Target, an ArsR family transcriptional regulator from a Desulfurococcaceae archaeon (possibly one domain of it): MLEETVINALKELKSATFEDLRKYLREEKKEEFLDIELRRVLTKLLKEGKIEKVPDPRKNKFLFSIRS
Starting binder, an antibody Fv with heavy and light variable domains: VH: QVQLLESGGKLVKPGGSLRLSCAASGFTYNNGDEIWIRQAPGKGLEWISYIFASTGRKIYADSLMGRFTISRDNAKNSLYLQMNSLRTEDTAVYYCARDNPDLEYPNSNNDDSLHWGQGTLVTVSS VL: DIVMTQSPLSLPVTPGEPASISCRSSQSLLRSKSNSYLEWYLQKPGQSPQLLIYLASYRASGVPDRFSGSGSGTDFTLKISRVEAEDAGVYYCMQYVDKRFTFGGGTKVEIK

Co-folded model of the target and the binder:
């Protein structure tokens, strides 16, 4: 399941932009998915309180990480 | 905010070729998957093609395989659709769309929707 | 190939009345026990489509709560509890479970 794979990836990476997470999953883990699939999983995990996102002003992007 | 602008739509005879462009502005280019979707006059939406960010893999609707080619020029921040062997049934408004979840400036709306261009009309007629 | 069938094709509605739109897929859109890869879009006249509902039942940001989505697997419904004039347009369902986008044929909602 992409959701479980995303959670495990964020545990490994500690924090990641959407772009970093996509690259890790597609290239390291050989996962096949559309950007919309990853975006929907992240939105669901955010609404469920399992992950958080914080702005990174240096990158002008959000970082996603597991919520403790 | 993010703006996508299609161009290149015009009247073309059957059997002809045409290249559509989609330029993005209002943000720094971030690698995102990109999409062509069309809508024939008075008809519904039809997905045409998809290009995967980072890997560059391309997929096409089965009915259009071999006639259309999606491509991207990162230096120009532009997406293209090369259309060959055009038929009258290819007459449509062509939209580019981008899934761009990395538009995460503090004030940007990171809604769950695709970012669509305004479309460019291709007419294939004798 | 997955086929998406919408009904009705045209739906005239009096302002303030409810509306209901059906979408059926030829294959299951379910990717987990609770998530179907089904979206609802509204295309207002002269505009590009806008997202209303994602994962069959979640409202997109800024979408009024008069819109609700339900269903799972192959049968899905979009309901508008009280139609307003600004709700006129063509509604599409869309699936992406097979890594390809397939839209339904559309339902034209007209305000009478």
């Amino acid at each position: 399941m992409l959701e479980e794979t995303v959670i495990n990836a964020l545990k490994e990476l500690k924090s990641a932009t959407f772009e970093d997470l996509r690259k890790y999953l597609r290239e390291e883990k050989k996962e096949e998915f559309l950007d919309i699939e990853l975006r929907r999983v992240l939105t669901k995990l955010l609404k469920e309180g399992k992950i958080e996102k914080v702005p990174d002003p240096r990158k002008n992007k959000f970082l996603f990480s597991i919520r403790s | 905010q993010v703006q996508l602008l299609e161009s290149g739509g015009k009247l073309v005879k059957p059997g002809g070729s045409l290249r559509l462009s989609c330029a993005a502005s209002g943000f720094t280019y971030n690698n995102g998957d990109e999409i062509w979707i069309r809508q024939a006059p008075g008809k519904g939406l039809e997905w045409i093609s998809y290009i995967f960010a980072s890997t560059g893999r391309k997929i096409y609707a089965d009915s259009l395989m071999g006639r259309f080619t999606i491509s991207r020029d990162n230096a120009k921040n532009s997406l293209y659709l090369q259309m060959n062997s055009l038929r009258t049934e290819d007459t449509a408004v062509y939209y580019c769309a981008r899934d761009n979840p990395d538009l995460e400036y503090p004030n940007s709306n990171n809604d769950d929707s695709l970012h669509w261009g305004q479309g460019t009309l291709v007419t294939v007629s004798s | 190939d997955i086929v998406m069938t919408q009904s009705p094709l045209s739906l005239p509605v009096t302002p303030g009345e409810p509306a209901s739109i059906s979408c059926r897929s030829s294959q299951s859109l379910l990717r987990s026990k609770s998530n179907s890869y089904l979206e609802w879009y509204l295309q207002k006249p002269g505009q590009s489509p806008q997202l209303l509902i994602y994962l069959a039942s979640y409202r997109a940001s800024g979408v009024p709560d008069r819109f609700s989505g339900s269903g799972s697997g192959t049968d899905f419904t979009l309901k508008i509890s009280r139609v307003e004039a600004e709700d006129a347009g063509v509604y599409y369902c869309m699936q992406y479970v097979d890594k390809r986008f397939t839209f339904g044929g559309g339902t034209k909602v007209e305000i009478k």

ArsR family proteins are typically DNA-binding repressors. Residues are numbered sequentially along each chain. The antibody sits on a helical surface of the target where charge and grease alternate: basic R22, R26, R39, R40 and K44, acidic E32, D35 and E37, and hydrophobic L34 and I36. In the starting design, heavy D33 pairs with the target's R26, heavy D99 with R39, heavy D112 and light E39 with R40, and light K99 with E37, while light F101 covers L34 and I36. Structures and binding changes alike are computed by a prediction model, not measured. Each design below is compared with the baseline, the best design so far.

If the binder undergoes G to L at position 32 and D to N at position 99, both heavy, its complex with the target is predicted to form about as readily. Heavy D99, in CDR-H3, touches the target's D35 and pairs with R39; N99 still touches R39 but, being uncharged, loses the salt bridge. Heavy L32, in CDR-H1, adds little. New contacts from heavy L103 to the target's F18 and L42 may compensate. The baseline stays as it was.

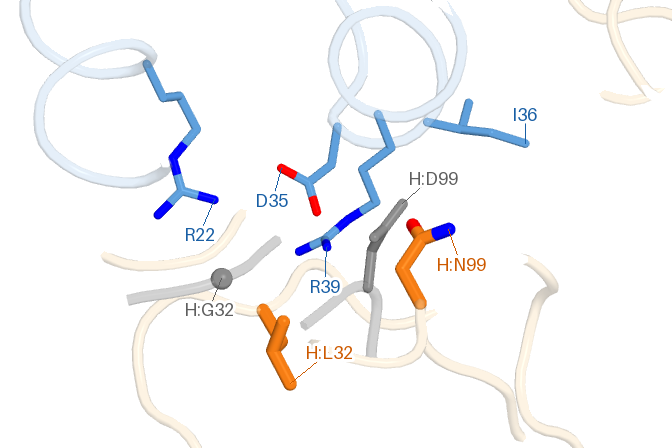
Heavy G32L and D99N beside the target's R22, D35, I36 and R39, with the old side chains gray, the new ones orange and the target's residues blue. In every panel, a dashed line is a polar contact in that particular model; only those that persist from model to model count as bonds in the text.

F to V at position 101 of the light chain is predicted to weaken binding to the target. This CDR-L3 phenylalanine lies against the target's L34 and I36. Valine makes only slight contact with L34, probably because it is smaller and lacks the aromatic ring. A new hydrogen bond from light N35 to the target's K44 does not make up the difference. The baseline keeps F101.

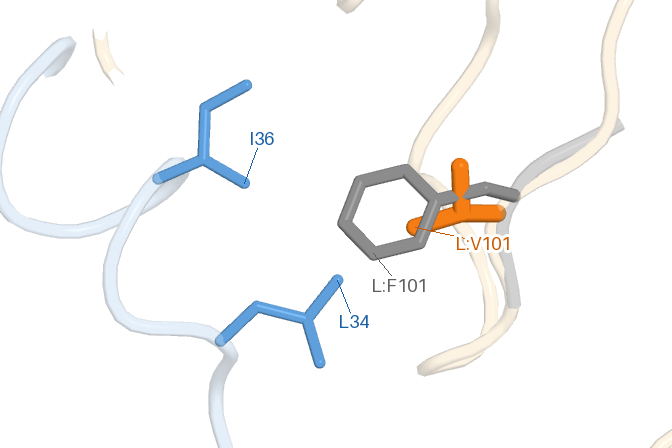
Light F101V beside the target's L34 and I36.

The next variant combines heavy F to W at position 52 and D to I at position 99 with light N to W at position 35 and E to M at position 39. Compared with the baseline, its predicted binding is judged far worse. The model cannot place this complex reliably, so there are no new contacts to read. In the baseline, heavy D99 and light E39 pair with the target's R39 and R40; neutral I and M cannot, which may contribute. The four mutations are not separated, and none is kept.

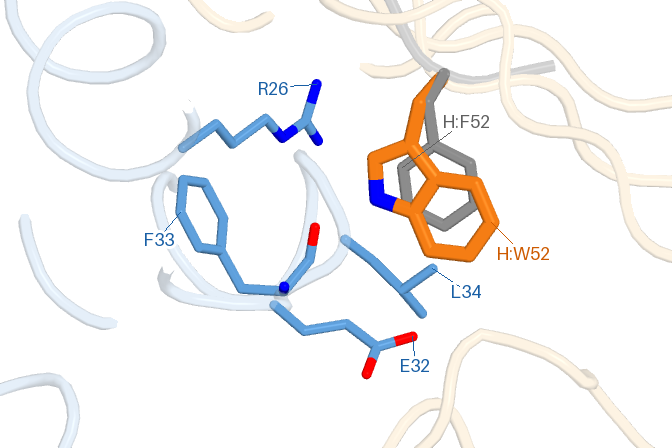
Heavy F52W, laid onto the earlier design's pose, beside the target's R26, E32, F33 and L34.

The predicted affinity conferred by heavy A to W at position 53 with light Y to G at position 54 exceeds that of the baseline. The local contacts do not explain it: W53, in CDR-H2, only grazes the target's R22 and loses a backbone hydrogen bond to R26, while G54, a framework residue, gives up the tyrosine's contacts with R40 and T43. Elsewhere, light N35 gains hydrogen bonds to the target's E3 and K44. Neither mutation can be credited alone. Both are carried into the new baseline.

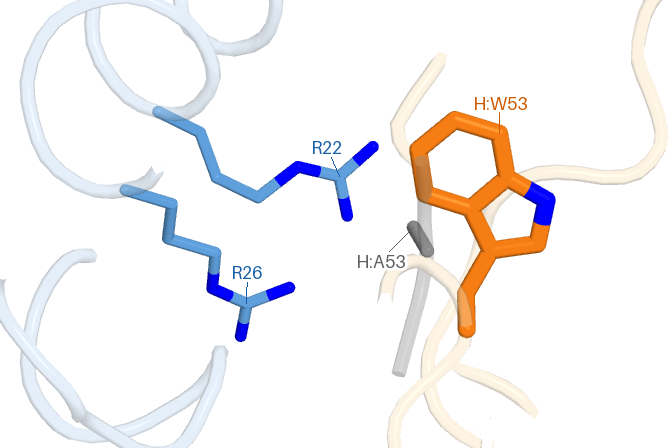
Heavy A53W beside the target's R22 and R26.

When heavy D to G at position 33 and F to I at position 52 are introduced into the baseline with light R to K at position 59 and F to Y at position 101, predicted binding is greatly weakened. Heavy G33 keeps a backbone hydrogen bond to the target's D35 but, without a side chain, cannot form D33's salt bridge with R26. Heavy I52 trades L34 for R26, and light K59 loses a backbone hydrogen bond to K47. Light Y101 still covers L34 and I36. The lost charge pair is a likely contributor, though not an isolated one. The baseline is unchanged.

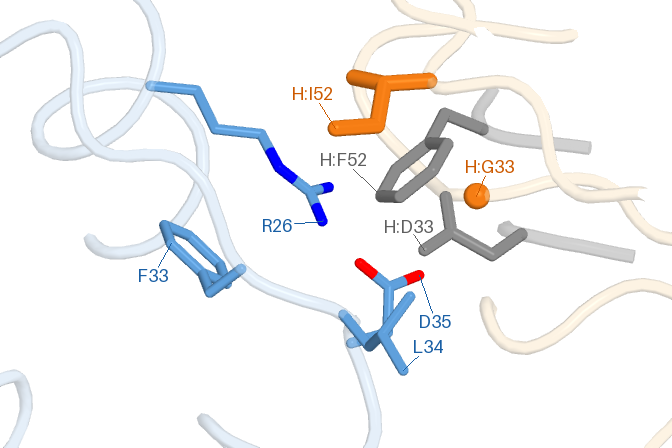
Heavy D33G and F52I beside the target's R26, F33, L34 and D35.

Status of heavy S to D at position 113 with light G to Y at position 54: predicted affinity about the same as the baseline's. Heavy D113, in CDR-H3, makes only slight contact with the target's R39. Light Y54 regains R40 and T43, as expected of a larger side chain, but light E39 loses its contact with R40 and light Y37 its hydrogen bond to E37. Neither mutation is carried forward, so light G54 remains.

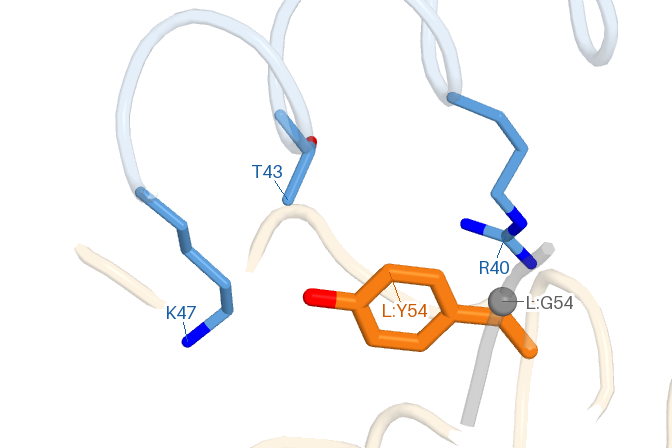
Light G54Y beside the target's R40, T43 and K47.

If the binder undergoes F to E at position 52 of the heavy chain, its complex with the target is predicted to form more readily. F52, in CDR-H2, lies against the target's L34. E52 instead forms a salt bridge with R26 and a hydrogen bond to the backbone of D35, despite sitting near that residue's like charge. The pose shifts, and heavy D33 now pairs with R39 rather than R26. A negative charge beside R26 plausibly accounts for the gain. As the only mutation here, E52 earns its place in the baseline.

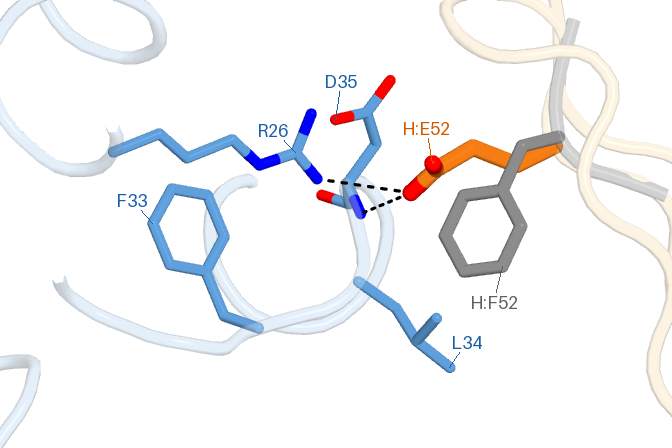
Heavy F52E, with the old binder laid onto the new pose, beside the target's R26, F33, L34 and D35.

R to F at position 31 of the light chain leaves predicted binding to the target about unchanged. In CDR-L1, R31 pairs with the target's E37 and hydrogen-bonds to the backbone of E32. F31 loses both, but lies against L2 and forms a backbone hydrogen bond with M1. The new hydrophobic contact may offset the lost charge pair. The baseline keeps R31.

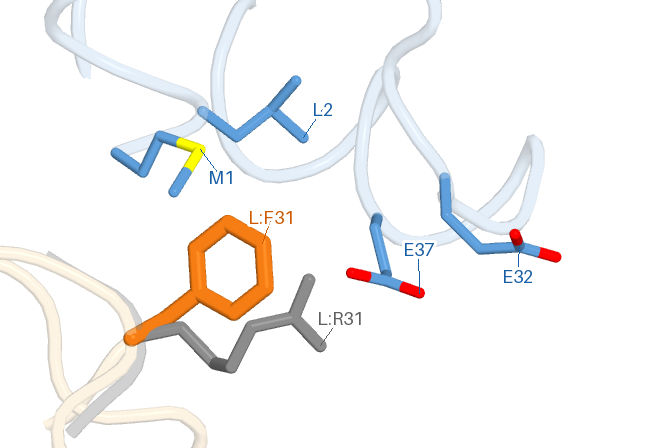
Light R31F beside the target's M1, L2, E32 and E37.

Another variant carries heavy D to T at position 33, P to H at position 101 and P to E at position 106, plus light Y to F at position 37. Compared with the baseline, its predicted binding is judged far worse. Heavy T33 loses the salt bridge with the target's R39. Heavy P106, in CDR-H3, lies against P55, N60, K61 and F62; E106 keeps only a backbone hydrogen bond to K53. Heavy H101 gains F18 and D35, and light F37 still touches E37 but loses the hydrogen bond. Losing the charge at 33 and the proline's broad contact may both matter, but the mutations are not separated. None is kept.

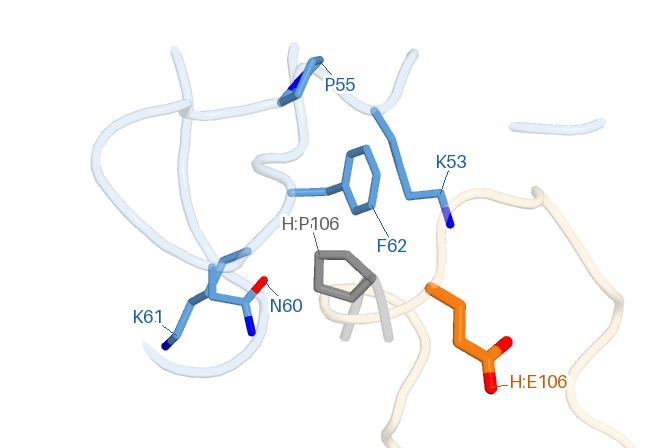
Heavy P106E beside the target's K53, P55, N60, K61 and F62.

The predicted affinity conferred by light R to I at position 31 roughly equals that of the baseline. I31 loses the arginine's links to the target's E32 and E37 and only skims M1 and L2. New contacts from heavy Y105 and N107 to N60 may compensate. R31 stays in the baseline.

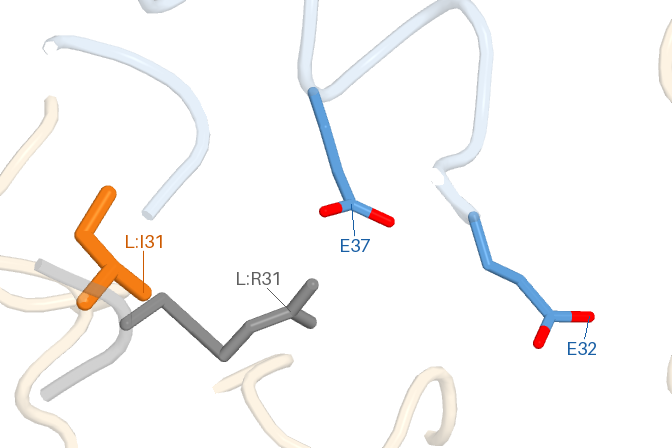
Light R31I beside the target's E32 and E37.

When F to D at position 101 of the light chain is introduced into the baseline, predicted binding is weakened. F101 touches the target's L34; D101 has no steady contact with the target at all. A small, charged side chain is a poor substitute for an aromatic one beside a leucine. The salt bridges from heavy D99 to R40 and light R31 to E37 also disappear. F101 is retained.

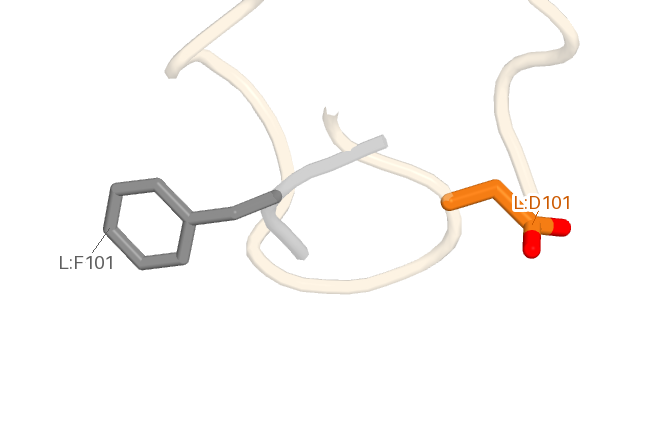
Light F101D, with the old binder laid onto the new pose and no target residue close enough to be drawn.

Status of heavy N to T at position 31, D to S at position 33 and D to T at position 112, with light S to T at position 32: predicted affinity far below the baseline's. Heavy S33 keeps a hydrogen bond to the target's R39 but, being neutral, not the salt bridge. Heavy T112 likewise loses D112's pairing with K47. Heavy T31 gains a backbone hydrogen bond to R39, and light T32 still touches M1. The two lost acids probably matter, though their shares are unknown. The baseline stands.

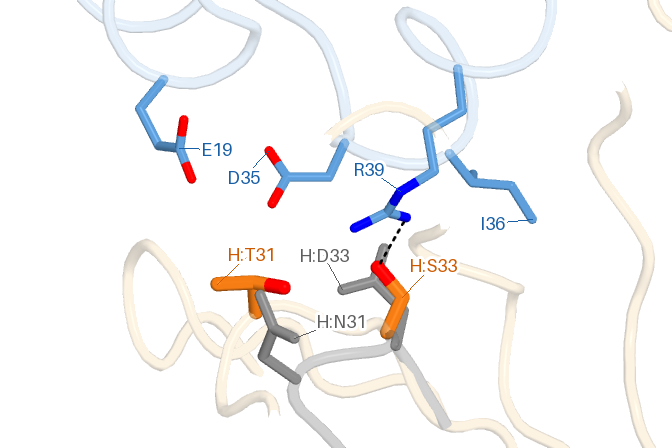
Heavy D33S and N31T beside the target's E19, D35, I36 and R39.

If the binder undergoes heavy Y to S at position 29 and S to L at position 113, with light R to D at position 31 and G to Y at position 54, its complex is predicted to form more readily. Heavy L113 gains contact with the target's R40 and T43, and light Y54 with R40, T43 and K44. Light D31 gives up E32 and E37 for hydrogen bonds to the backbone of M1 and L2. Heavy S29 loses a hydrogen bond to N60. The larger side chains at heavy 113 and light 54 may help by covering more surface, but no single mutation can be credited. All four enter the baseline.

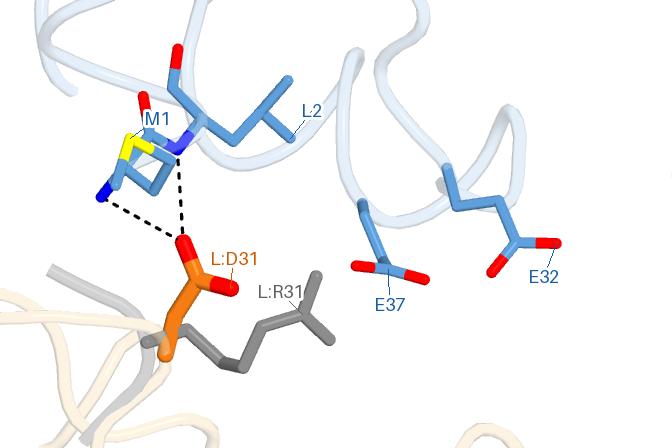
Light R31D beside the target's M1, L2, E32 and E37.

Y to L at position 105 of the heavy chain leaves predicted binding to the target about unchanged. Y105, in CDR-H3, lies against the target's K61, whereas L105 makes slight contact with N60, K61 and F62. Leucine's hydrophobic side chain seems an adequate stand-in here. The baseline keeps Y105.

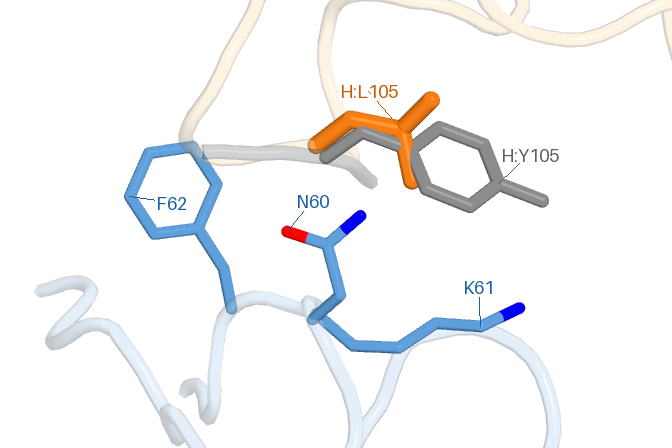
Heavy Y105L beside the target's N60, K61 and F62.

The variant with heavy Y to H at position 105 is also compared with the baseline, and its predicted binding is judged about equivalent. H105 swaps the contact with the target's K61 for a hydrogen bond to the backbone of N60. One polar contact may simply replace another interaction of similar worth. Y105 remains.

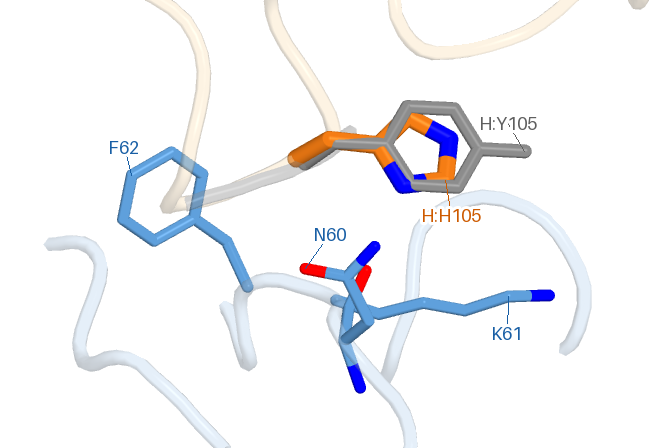
Heavy Y105H beside the target's N60, K61 and F62.

The predicted affinity conferred by heavy I to V at position 35 and L to I at position 113, with light Y to D at position 54 and F to W at position 101, trails far behind that of the baseline. Light D54 forms a salt bridge with the target's R40 but loses T43 and K44. Light W101 keeps L34 and loses I36, heavy I113 keeps R40 and loses T43, and heavy V35 has no steady contact. The new charge pair evidently does not offset the combined changes, whose separate effects are unknown. None is adopted.

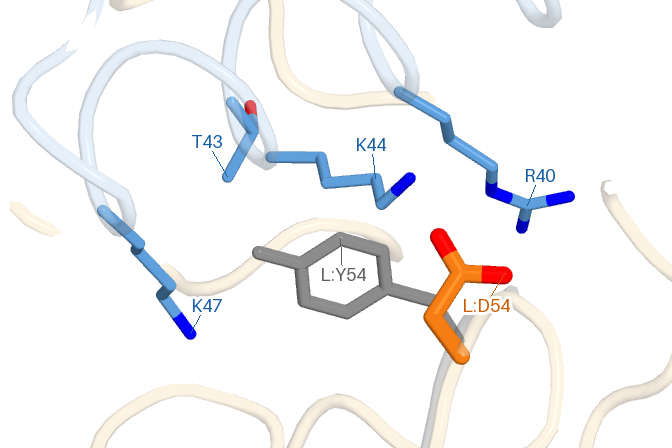
Light Y54D beside the target's R40, T43, K44 and K47.

The best design overall is therefore the baseline carrying heavy S29, E52, W53 and L113 with light D31; light Y54 is back to its starting identity. Its binding is predicted to be far better than the starting design's, and its interface is modelled with confidence.

Final heavy and light variable domains: VH: QVQLLESGGKLVKPGGSLRLSCAASGFTSNNGDEIWIRQAPGKGLEWISYIEWSTGRKIYADSLMGRFTISRDNAKNSLYLQMNSLRTEDTAVYYCARDNPDLEYPNSNNDDLLHWGQGTLVTVSS VL: DIVMTQSPLSLPVTPGEPASISCRSSQSLLDSKSNSYLEWYLQKPGQSPQLLIYLASYRASGVPDRFSGSGSGTDFTLKISRVEAEDAGVYYCMQYVDKRFTFGGGTKVEIK

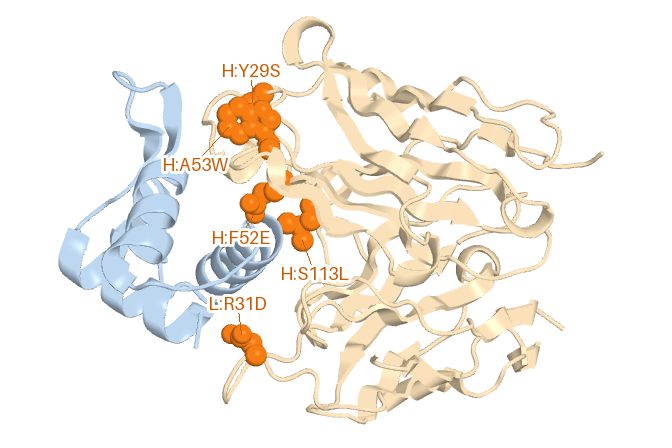
The whole final complex, with the target pale blue, the binder pale orange and the side chains that differ from the start shown as orange spheres.

For this target, the predictions favor acidic side chains facing its arginines. Heavy E52, beside R26, has the clearest support because it was tested alone. Heavy D33, which ends up paired with R39, is best kept acidic: G, T and S there all appear in far weaker designs, though always with other mutations. Heavy D99 and light E39 also pair with arginines, but N at heavy 99 is tolerated alongside L32.

Light 101 calls for phenylalanine against L34 and I36. V and D each weaken predicted binding on their own; Y and W appear only in poor combinations, so their own effects remain open. Heavy P106 suits the surface formed by P55, N60, K61 and F62, and replacing it with E is a doubtful choice. Leucine at heavy 113 and tyrosine at light 54 offer broad contact around R40 and T43, although their separate value is unproven.

Other positions are forgiving. Heavy 105 accepts Y, L or H, and light 31 accepts R, F or I, with D found in the best design. What to avoid is shrinking or charging the side chain at light 101, and removing acids that face the arginines, especially several at once.